The binder in this study covers a surface of a TACK group Holliday junction resolvase made up of strands, adjoining loops and parts of nearby helices. The area is rich in lysine and arginine, with hydrophobic side chains among them. The binder is a 79-residue miniprotein.

Target sequence: MGASSYYKGRNREYYAMRLLKKKGWVCVRSAASHSPADILAAKNGVVRLIQVKSGKINLKERKDLKRWAKAFKAKAEVWHFKNGRIIKETLKIVKERRG

Starting binder sequence: SEEDEKYTEEFVFVNMKGEKEGTMIINFKKRTVVYRDAKGVLKLKAKIKGNKFIFELKGDKYLFDVNYKKQEVDIKAIQ

In silico complex, binder last:
């Protein structure tokens, strides 16, 4: 059923936070369904908004993450967990924003 | 170049210890996959069908489905 998928996703989020904390980032995990980021991380005035994925990221998810990153003056990142690796992408912030 | 940047997406490969292994750049106009690490730059041979880029990197086979029109990204590890 869906329980194992949900449980596995939380493990990825906790693991990502452990890697960030090991490198000195202060982190919080968002459980809210309205937050586009799974993790907010900060260090020395730099803020990162991170979405942890094992599947597809769609347009709405990407736009929402970019919008929040603009508001927080943060970097928008997606961390794809695949094949014993983390494949990170930093989303491009487009200047044609309306919101 | 500026034109290349418009049609490129960059992906950073990190191991489970959190260490950077390399950076991959996919150019959707030139239909190329370039991988850079500490050893140098490697232009990967990718099988390309539509938005899907299939390639092998360090013994692992990947399918990158990067639909830039829909701005959707899906990454699969395949056998």
């Amino acid at each position: 059923m869906g329980a194992s998928s949900y449980y596995k996703g939380r493990n990825r989020e906790y693991y990502a936070m452990r890697l960030l904390k090991k490198k000195g980032w202060v982190c919080v995990r968002s459980a809210a369904s309205h937050s586009p980021a799974d993790i907010l991380a900060a260090k020395n005035g730099v803020v990162r908004l991170i979405q942890v994925k094992s599947g597809k990221i769609n347009l709405k998810e990407r736009k929402d993450l970019k919008r929040w990153a603009k508001a927080f003056k943060a970097k928008a990142e997606v961390w794809h967990f695949k094949n014993g690796r983390i494949i990170k992408e930093t989303l491009k912030i487009v200047k044609e924003r309306r919101g | 170049s500026e034109e290349d940047e418009k049609y490129t997406e960059e992906f950073v490969f990190v191991n489970m210890k959190g260490e950077k292994e390399g950076t991959m750049i996919i150019n959707f106009k030139k239909r190329t996959v370039v991988y850079r690490d500490a050893k140098g730059v490697l232009k990967l041979k990718a099988k390309i069908k539509g938005n899907k880029f299939i390639f092998e990197l360090k013994g692992d086979k990947y399918l990158f489905d990067v639909n830039y029109k829909k701005q959707e990204v899906d990454i699969k590890a395949i056998q």

All structures and binding effects described here are computed, and none has been measured. Each mutant carries one or two replacements in the binder and is compared with the working design, the best sequence up to that point.

## Mutant 1: Ala77→Ser

Ala77, in the binder's last strand, rests against target Asn83. Serine here is predicted to be harmless, but offers no advance and is not kept. Its hydroxyl hydrogen-bonds to Asn83, probably an even trade for bonds both groups could make with water.

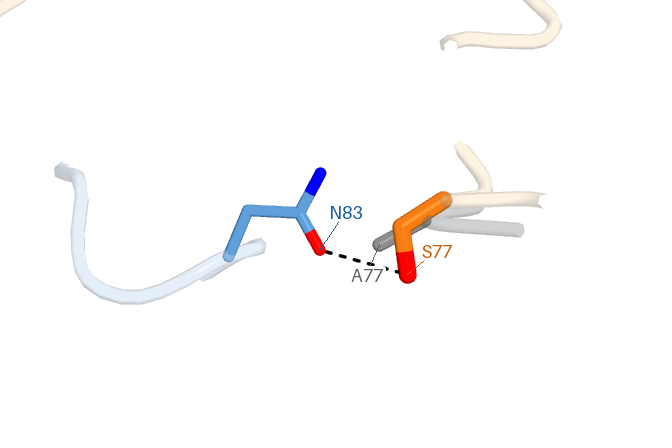
Ala77→Ser beside target Asn83, with the old side chain in gray, the new one in orange and target residues in blue. Dashes in these pictures mark polar contacts in a single prediction; some don't hold up in repeat predictions, and the text doesn't count them.

## Mutant 2: Phe11→Tyr/Glu21→Ala

Phe11, in the binder's first strand, lies against target Ile87 and Glu89, while Glu21, in the second, forms a salt bridge with target Arg85. Predicted affinity decreases sharply. Tyr11 keeps the same neighbors, but Ala21 makes no lasting contact. The lost charge or an awkwardly placed tyrosine hydroxyl could be responsible.

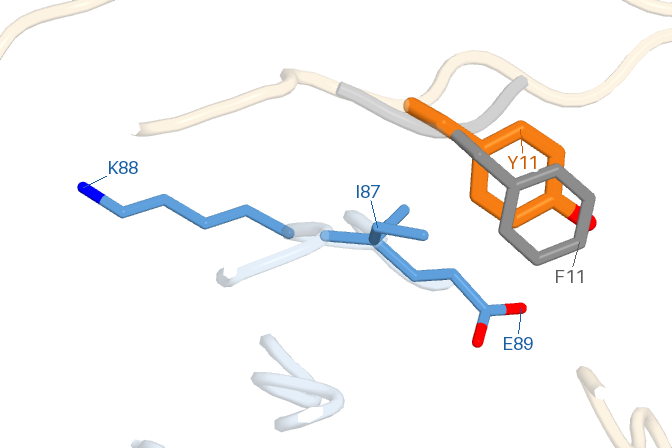
Phe11→Tyr with target Ile87, Lys88 and Glu89.

## Mutant 3: Gly18→Lys

Gly18 sits in a binder loop that grazes target Leu19 and Lys23. The replacement is predicted to be harmful. Lys18 finds no stable partner. Binder Glu21 loses its bridge to target Arg85, although binder Met16 and Glu19 gain bonds to target Gly84 and Lys22, respectively. Added positive charge may be unwelcome near the target's lysines.

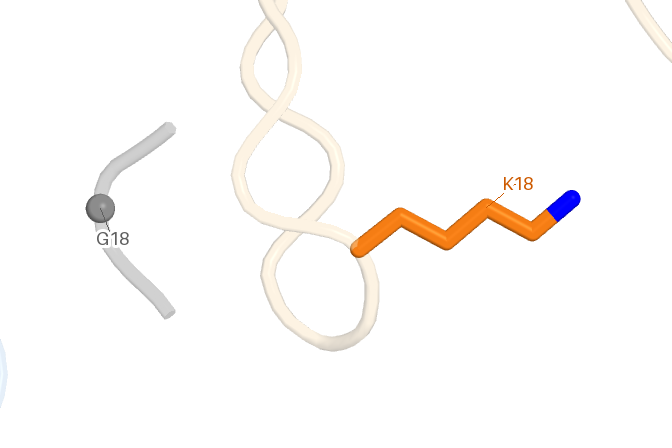
Gly18→Lys, with the old binder overlaid on the new pose and no target residue near enough to draw.

## Mutant 4: Val14→Pro

Val14, in the first strand, pairs its backbone with target Ile86 and leans on target Lys88. Proline is predicted to be very harmful, and the complex can no longer be modelled reliably. Proline lacks a backbone NH and fits poorly within a sheet, so it probably disrupts the strand pairing between the proteins.

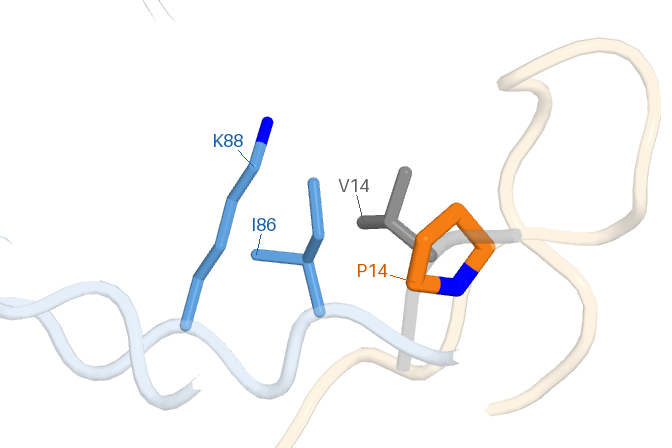
Val14→Pro, overlaid on the earlier design's pose, with target Ile86 and Lys88.

## Mutant 5: Tyr62→Ser

From the seventh strand, Tyr62 hydrogen-bonds to target Arg85 and covers part of target Ile87. A large decrease in predicted affinity follows. Serine reaches neither residue, and a new contact between binder Phe13 and target Arg85 does not compensate. Keeping a hydroxyl is apparently little use without the ring that carries it outward and shields Ile87.

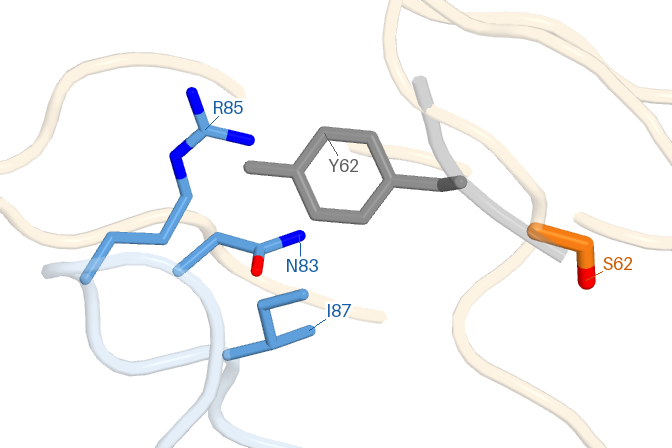
Tyr62→Ser with target Asn83, Arg85 and Ile87.

## Mutant 6: Glu9→Asp/Met16→Thr

Glu9, in the first strand, lies near the like-charged target Glu89. The loop residue Met16 touches target Tyr15, Phe81, Gly84 and Arg85, and its backbone hydrogen-bonds to Tyr15. Together the replacements are predicted to be severely harmful, leaving the binder's placement uncertain. Short, branched threonine may be unable to stand in for flexible methionine, though Asp9 could also contribute.

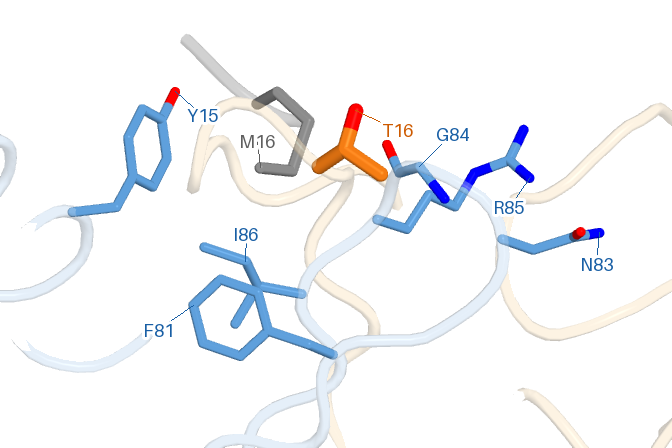
Met16→Thr, overlaid on the earlier design's pose, with target Tyr15, Phe81 and Asn83 through Ile86.

## Mutant 7: Glu72→Ser/Ile75→Asp

Both positions are in the last strand. Glu72 forms a salt bridge with target Lys56, and Ile75 nestles among target His80, Lys82 and Ile87, with a backbone hydrogen bond to Lys82. Predicted affinity decreases steeply. Neither new residue holds a contact, and the binder shifts, forming new ones with target Ile57 and Arg62. Burying aspartate in place of isoleucine would be costly, which may explain the move, although Ser72 cannot be excluded.

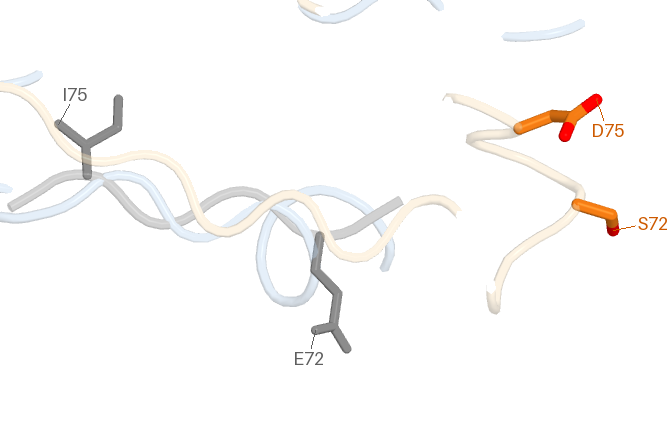
Glu72→Ser/Ile75→Asp, with the old binder overlaid on the new pose and no target residue close enough to show.

## Mutant 8: Val14→Thr/Met16→Leu

Val14 pairs with target Ile86 and touches Lys88, while Met16 reaches into the patch around target Tyr15 and Phe81. This combination is predicted to be harmless, without displacing the working design. Thr14 preserves valine's contacts and adds a hydrogen bond to the Ile86 backbone. Leu16 keeps the bond to Tyr15 but lies against only Gly84. Threonine's valine-like branching probably suits the strand, and its extra bond may offset leucine's reduced contact.

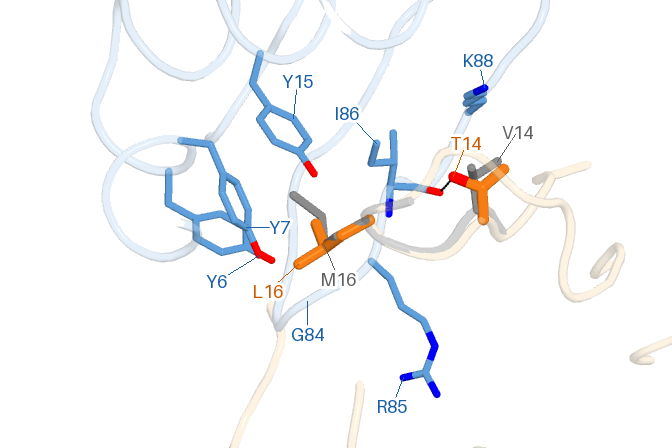
Val14→Thr/Met16→Leu with target residues including Tyr15, Gly84, Arg85, Ile86 and Lys88.

## Mutant 9: Phe11→Trp/Val73→Glu

Phe11 contacts target Ile87 and Glu89, and Val73, in the last strand, pairs its backbone with target Ile57. The mutant is predicted to be strongly harmful. Trp11 additionally reaches target His80, but Glu73 is disengaged and the binder moves. Binder Tyr62 leaves target Ile87, and binder Ile75 leaves His80. The larger ring may crowd these neighbors, or glutamate may fit poorly where valine sat.

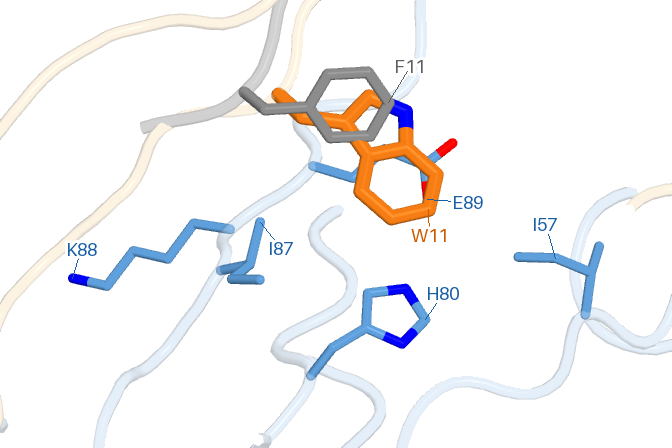
Phe11→Trp with target Ile57, His80, Ile87, Lys88 and Glu89.

## Mutant 10: Phe11→Leu/Glu72→Tyr

Phe11 sits against target Ile87 and Glu89, and Glu72 bridges to target Lys56. Predicted affinity is essentially unchanged, and the working design stays. Leu11 keeps both contacts, suggesting that an aliphatic side chain can serve here. Tyr72 lies along Lys56 without the charge pairing. Elsewhere, backbone bonds to target Lys92 disappear while contacts with target Leu59, Arg62 and Thr90 form, so gains and losses may cancel.

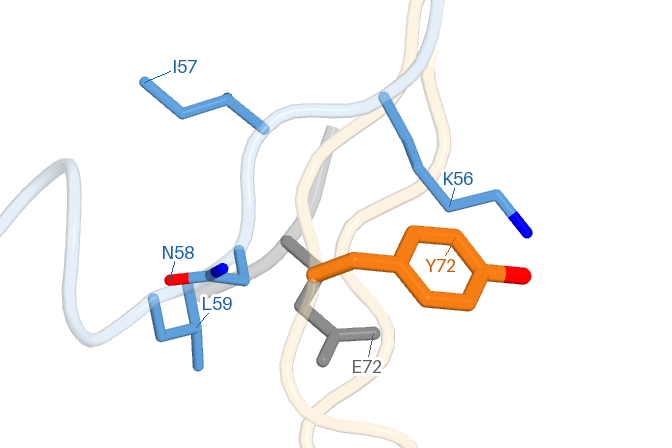
Glu72→Tyr with target Lys56, Ile57, Asn58 and Leu59.

## Mutant 11: Val12→Ile/Asp60→Gln

Val12, in the first strand, pairs its backbone with target Lys88. Asp60, in the seventh, hydrogen-bonds to target Asn83 and forms a salt bridge with Arg85. The pair is predicted to be helpful, and this mutant becomes the working design. Ile12 keeps the backbone pairing, while Gln60 only brushes Asn83 and Arg85. The contacts do not explain the gain, and neither replacement can be credited alone.

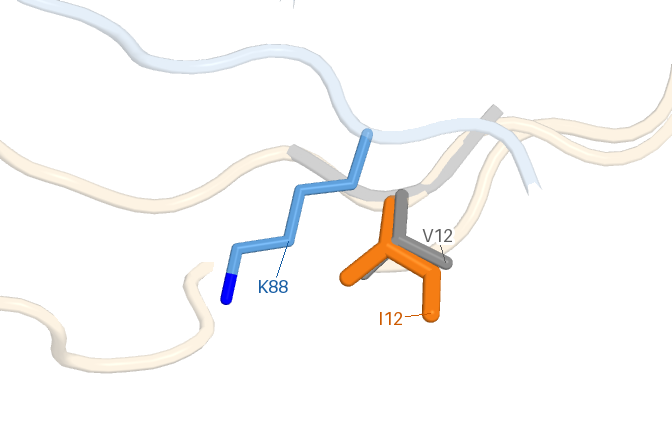
Val12→Ile beside target Lys88.

## Mutant 12: Met16→Tyr/Gln60→Thr

Met16 now touches target Tyr15, Phe81 and Gly84 through Ile86, and Gln60 lightly meets target Asn83 and Arg85. Here predicted affinity decreases. Tyr16 makes backbone bonds to Tyr15 and Gly84 but loses methionine's side-chain contacts, and Thr60 only skims Arg85. A rigid ring may fit this patch poorly, though threonine could share the blame.

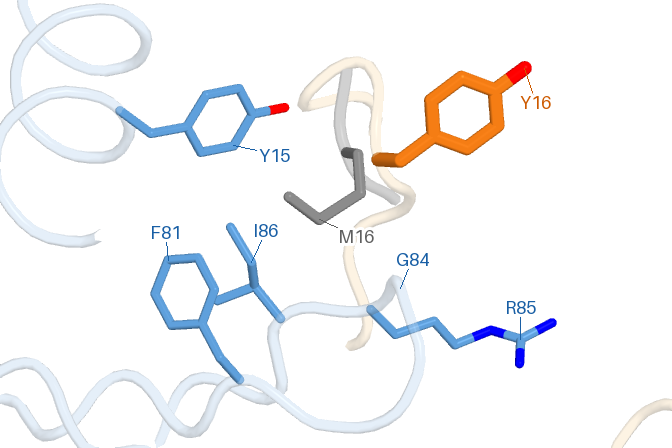
Met16→Tyr with target Tyr15, Phe81, Gly84, Arg85 and Ile86.

## Mutant 13: Phe13→Val

Phe13, in the first strand, presses against target Ile87. This single replacement is predicted to be very harmful. Valine makes only glancing contact with target Arg85 and Ile86. Binder Phe64 also loses Ile87, and binder Glu72 fits less closely against target Lys56. The ring probably supports a whole hydrophobic cluster around Ile87, which valine is too small to do.

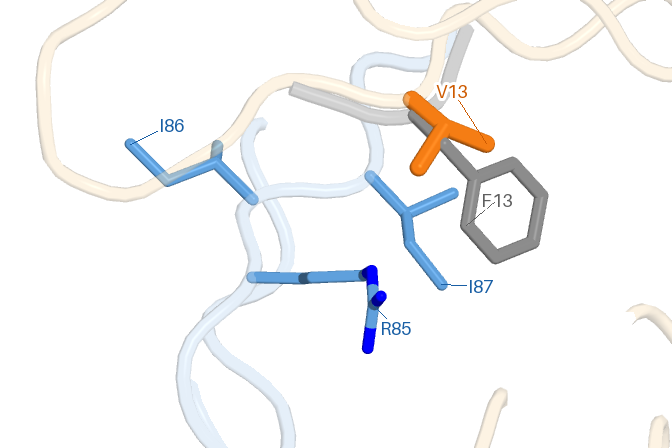
Phe13→Val with target Arg85, Ile86 and Ile87.

## Mutant 14: Glu72→Asp

Glu72 touches target Lys56 and Asn58 and forms a salt bridge with the lysine. Predicted affinity increases, and Asp72 is carried forward. It bridges to both target Lys56 and Arg62, while the backbone of binder Val73 trades its bond with target Ile57 for one with Arg62. The shorter side chain seems to place the same charge where both basic residues can share it.

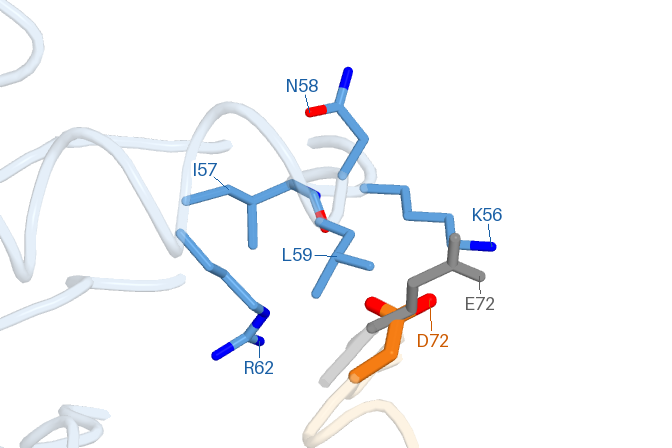
Glu72→Asp with target Lys56 through Leu59 and Arg62.

## Mutant 15: Gly18→Asp/Asp74→Glu

The backbone of Gly18 now hydrogen-bonds to target Lys23, and Asp74, in the last strand, touches target Lys56. These replacements are predicted to be helpful, and both join the working design. Glu74 adds a salt bridge to Lys56, whereas Asp18 has no regular partner. Binder Glu9 gains a bridge to target Lys92, Ile12 settles against target Lys88 and Met16 bonds to target Gly84, while binder Glu21 releases target Arg85. Glutamate's longer reach and the extra negative charge near a basic surface may both contribute.

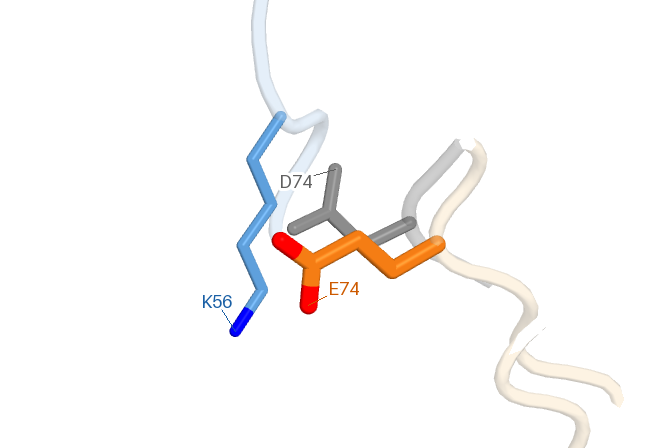
Asp74→Glu beside target Lys56.

## Mutant 16: Glu9→Leu/Ile75→Leu

Glu9 bridges to target Lys92, and Ile75 fits among target His80, Lys82 and Ile87. The result is a large decrease in predicted affinity. Leu9 loses the bridge and merely grazes target Arg62 and Glu89. Leu75 keeps most contacts but no longer lies against Lys82. The binder shifts, and its Glu5 and Thr8 lose their backbone bonds to target Lys92. Either the missing charge or the altered branching could cause this.

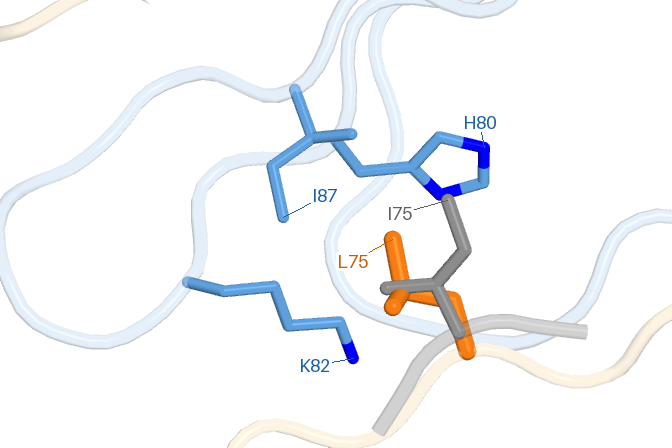
Ile75→Leu with target His80, Lys82 and Ile87.

## Mutant 17: Glu5→Tyr/Asn15→Asp

Glu5, in the binder's helix, makes a backbone hydrogen bond to target Lys92. Asn15, in the first strand, has slight contact with target Gly84 and Arg85. The changes are predicted to be harmless but are not adopted. Tyr5 keeps the bond and also rests against Lys92, Asp15 stays at the margin, and binder Tyr62 regains its hydrogen bond to Arg85. Both replaced side chains probably contribute little to the interface.

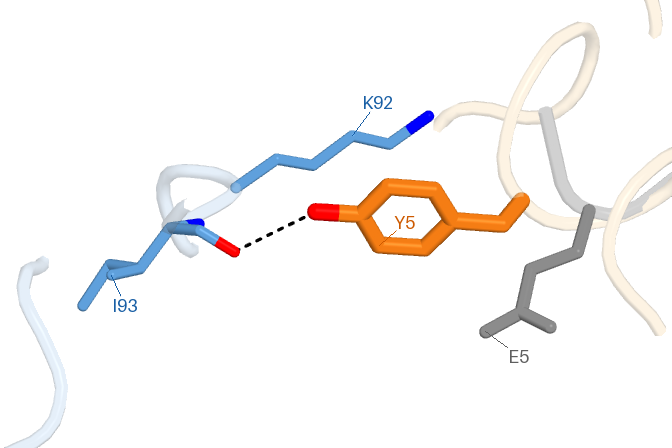
Glu5→Tyr with target Lys92 and Ile93.

## Mutant 18: Ile12→Leu/Met16→Phe

Ile12 pairs with and leans on target Lys88, while Met16 fills the patch by target Tyr15 and Phe81. Predicted affinity decreases greatly, and no dependable binding arrangement emerges. Leucine favors strands less than isoleucine does, and phenylalanine may be too bulky, as tyrosine may have been. The two effects cannot be separated.

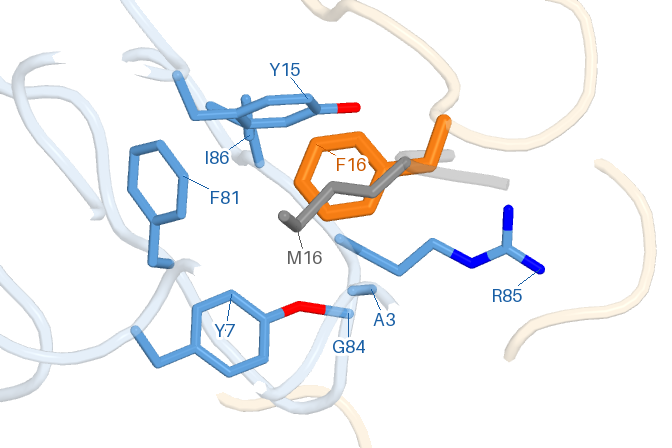
Met16→Phe with target residues including Tyr15, Phe81, Gly84, Arg85 and Ile86.

## Mutant 19: Phe11→Asn

Phe11 still lies against target Ile87 and Glu89. Asparagine is predicted to be highly harmful, and the model cannot place the binder with confidence. Given that leucine was tolerated in an earlier pair, the likely problem is a small polar group where Ile87 needs hydrophobic cover.

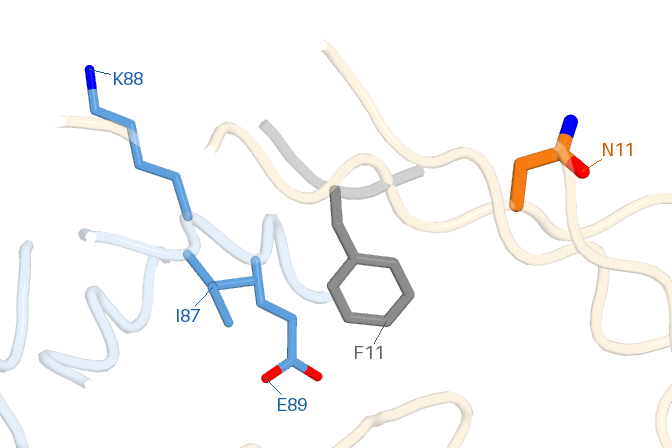
Phe11→Asn, overlaid on the earlier design's pose, with target Ile87, Lys88 and Glu89.

## The final design

The best design is mutant 15, which carries Val12→Ile/Gly18→Asp/Asp60→Gln/Glu72→Asp/Asp74→Glu. Its predicted affinity is far above that of the starting binder, and its interface is modelled with confidence.

Final binder sequence: SEEDEKYTEEFIFVNMKDEKEGTMIINFKKRTVVYRDAKGVLKLKAKIKGNKFIFELKGQKYLFDVNYKKQDVEIKAIQ

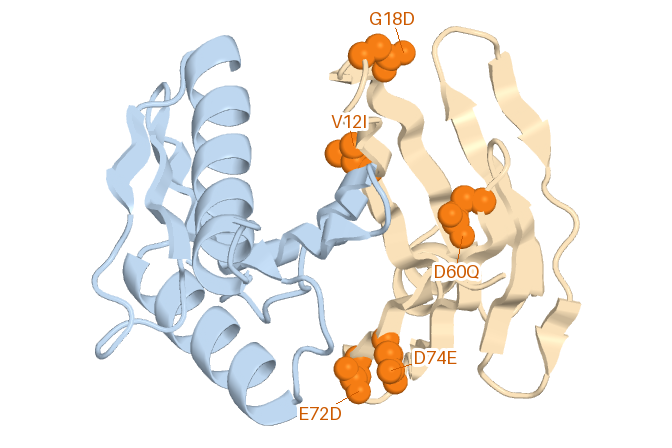
The whole final complex, with the target in pale blue, the binder in pale orange and side chains that differ from the start as orange spheres.

## What this target wants from a binder

The predictions favor a strand that pairs with target Ile86 and Lys88 through binder positions 14 and 12. Side chains branched near the backbone suit it: isoleucine at 12, and valine or threonine at 14. Around target Ile87, they favor a hydrophobic cluster of binder Phe11, Phe13, Tyr62, Phe64 and Ile75, with leucine a possible substitute at 11. At binder position 16, flexible methionine makes the fullest contact with the patch by target Tyr15 and Phe81.

Around this center, the predictions favor well-placed acidic residues: binder Asp72 toward target Arg62, Glu74 toward target Lys56 and Glu9 toward target Lys92. In the final model, binder Glu19 and Glu21 also bridge to target Lys22, Lys23 and Lys88. Not every salt bridge is needed, since those to target Arg85 disappear as the design improves.

The clearest things to avoid in the binder are proline at 14, small side chains at 11, 13 or 62, and lysine at 18. Aromatic rings or threonine at 16, tyrosine or tryptophan at 11, glutamate at 73 and replacements of Ile75 also appear unfavorable, though each was tested only alongside another change.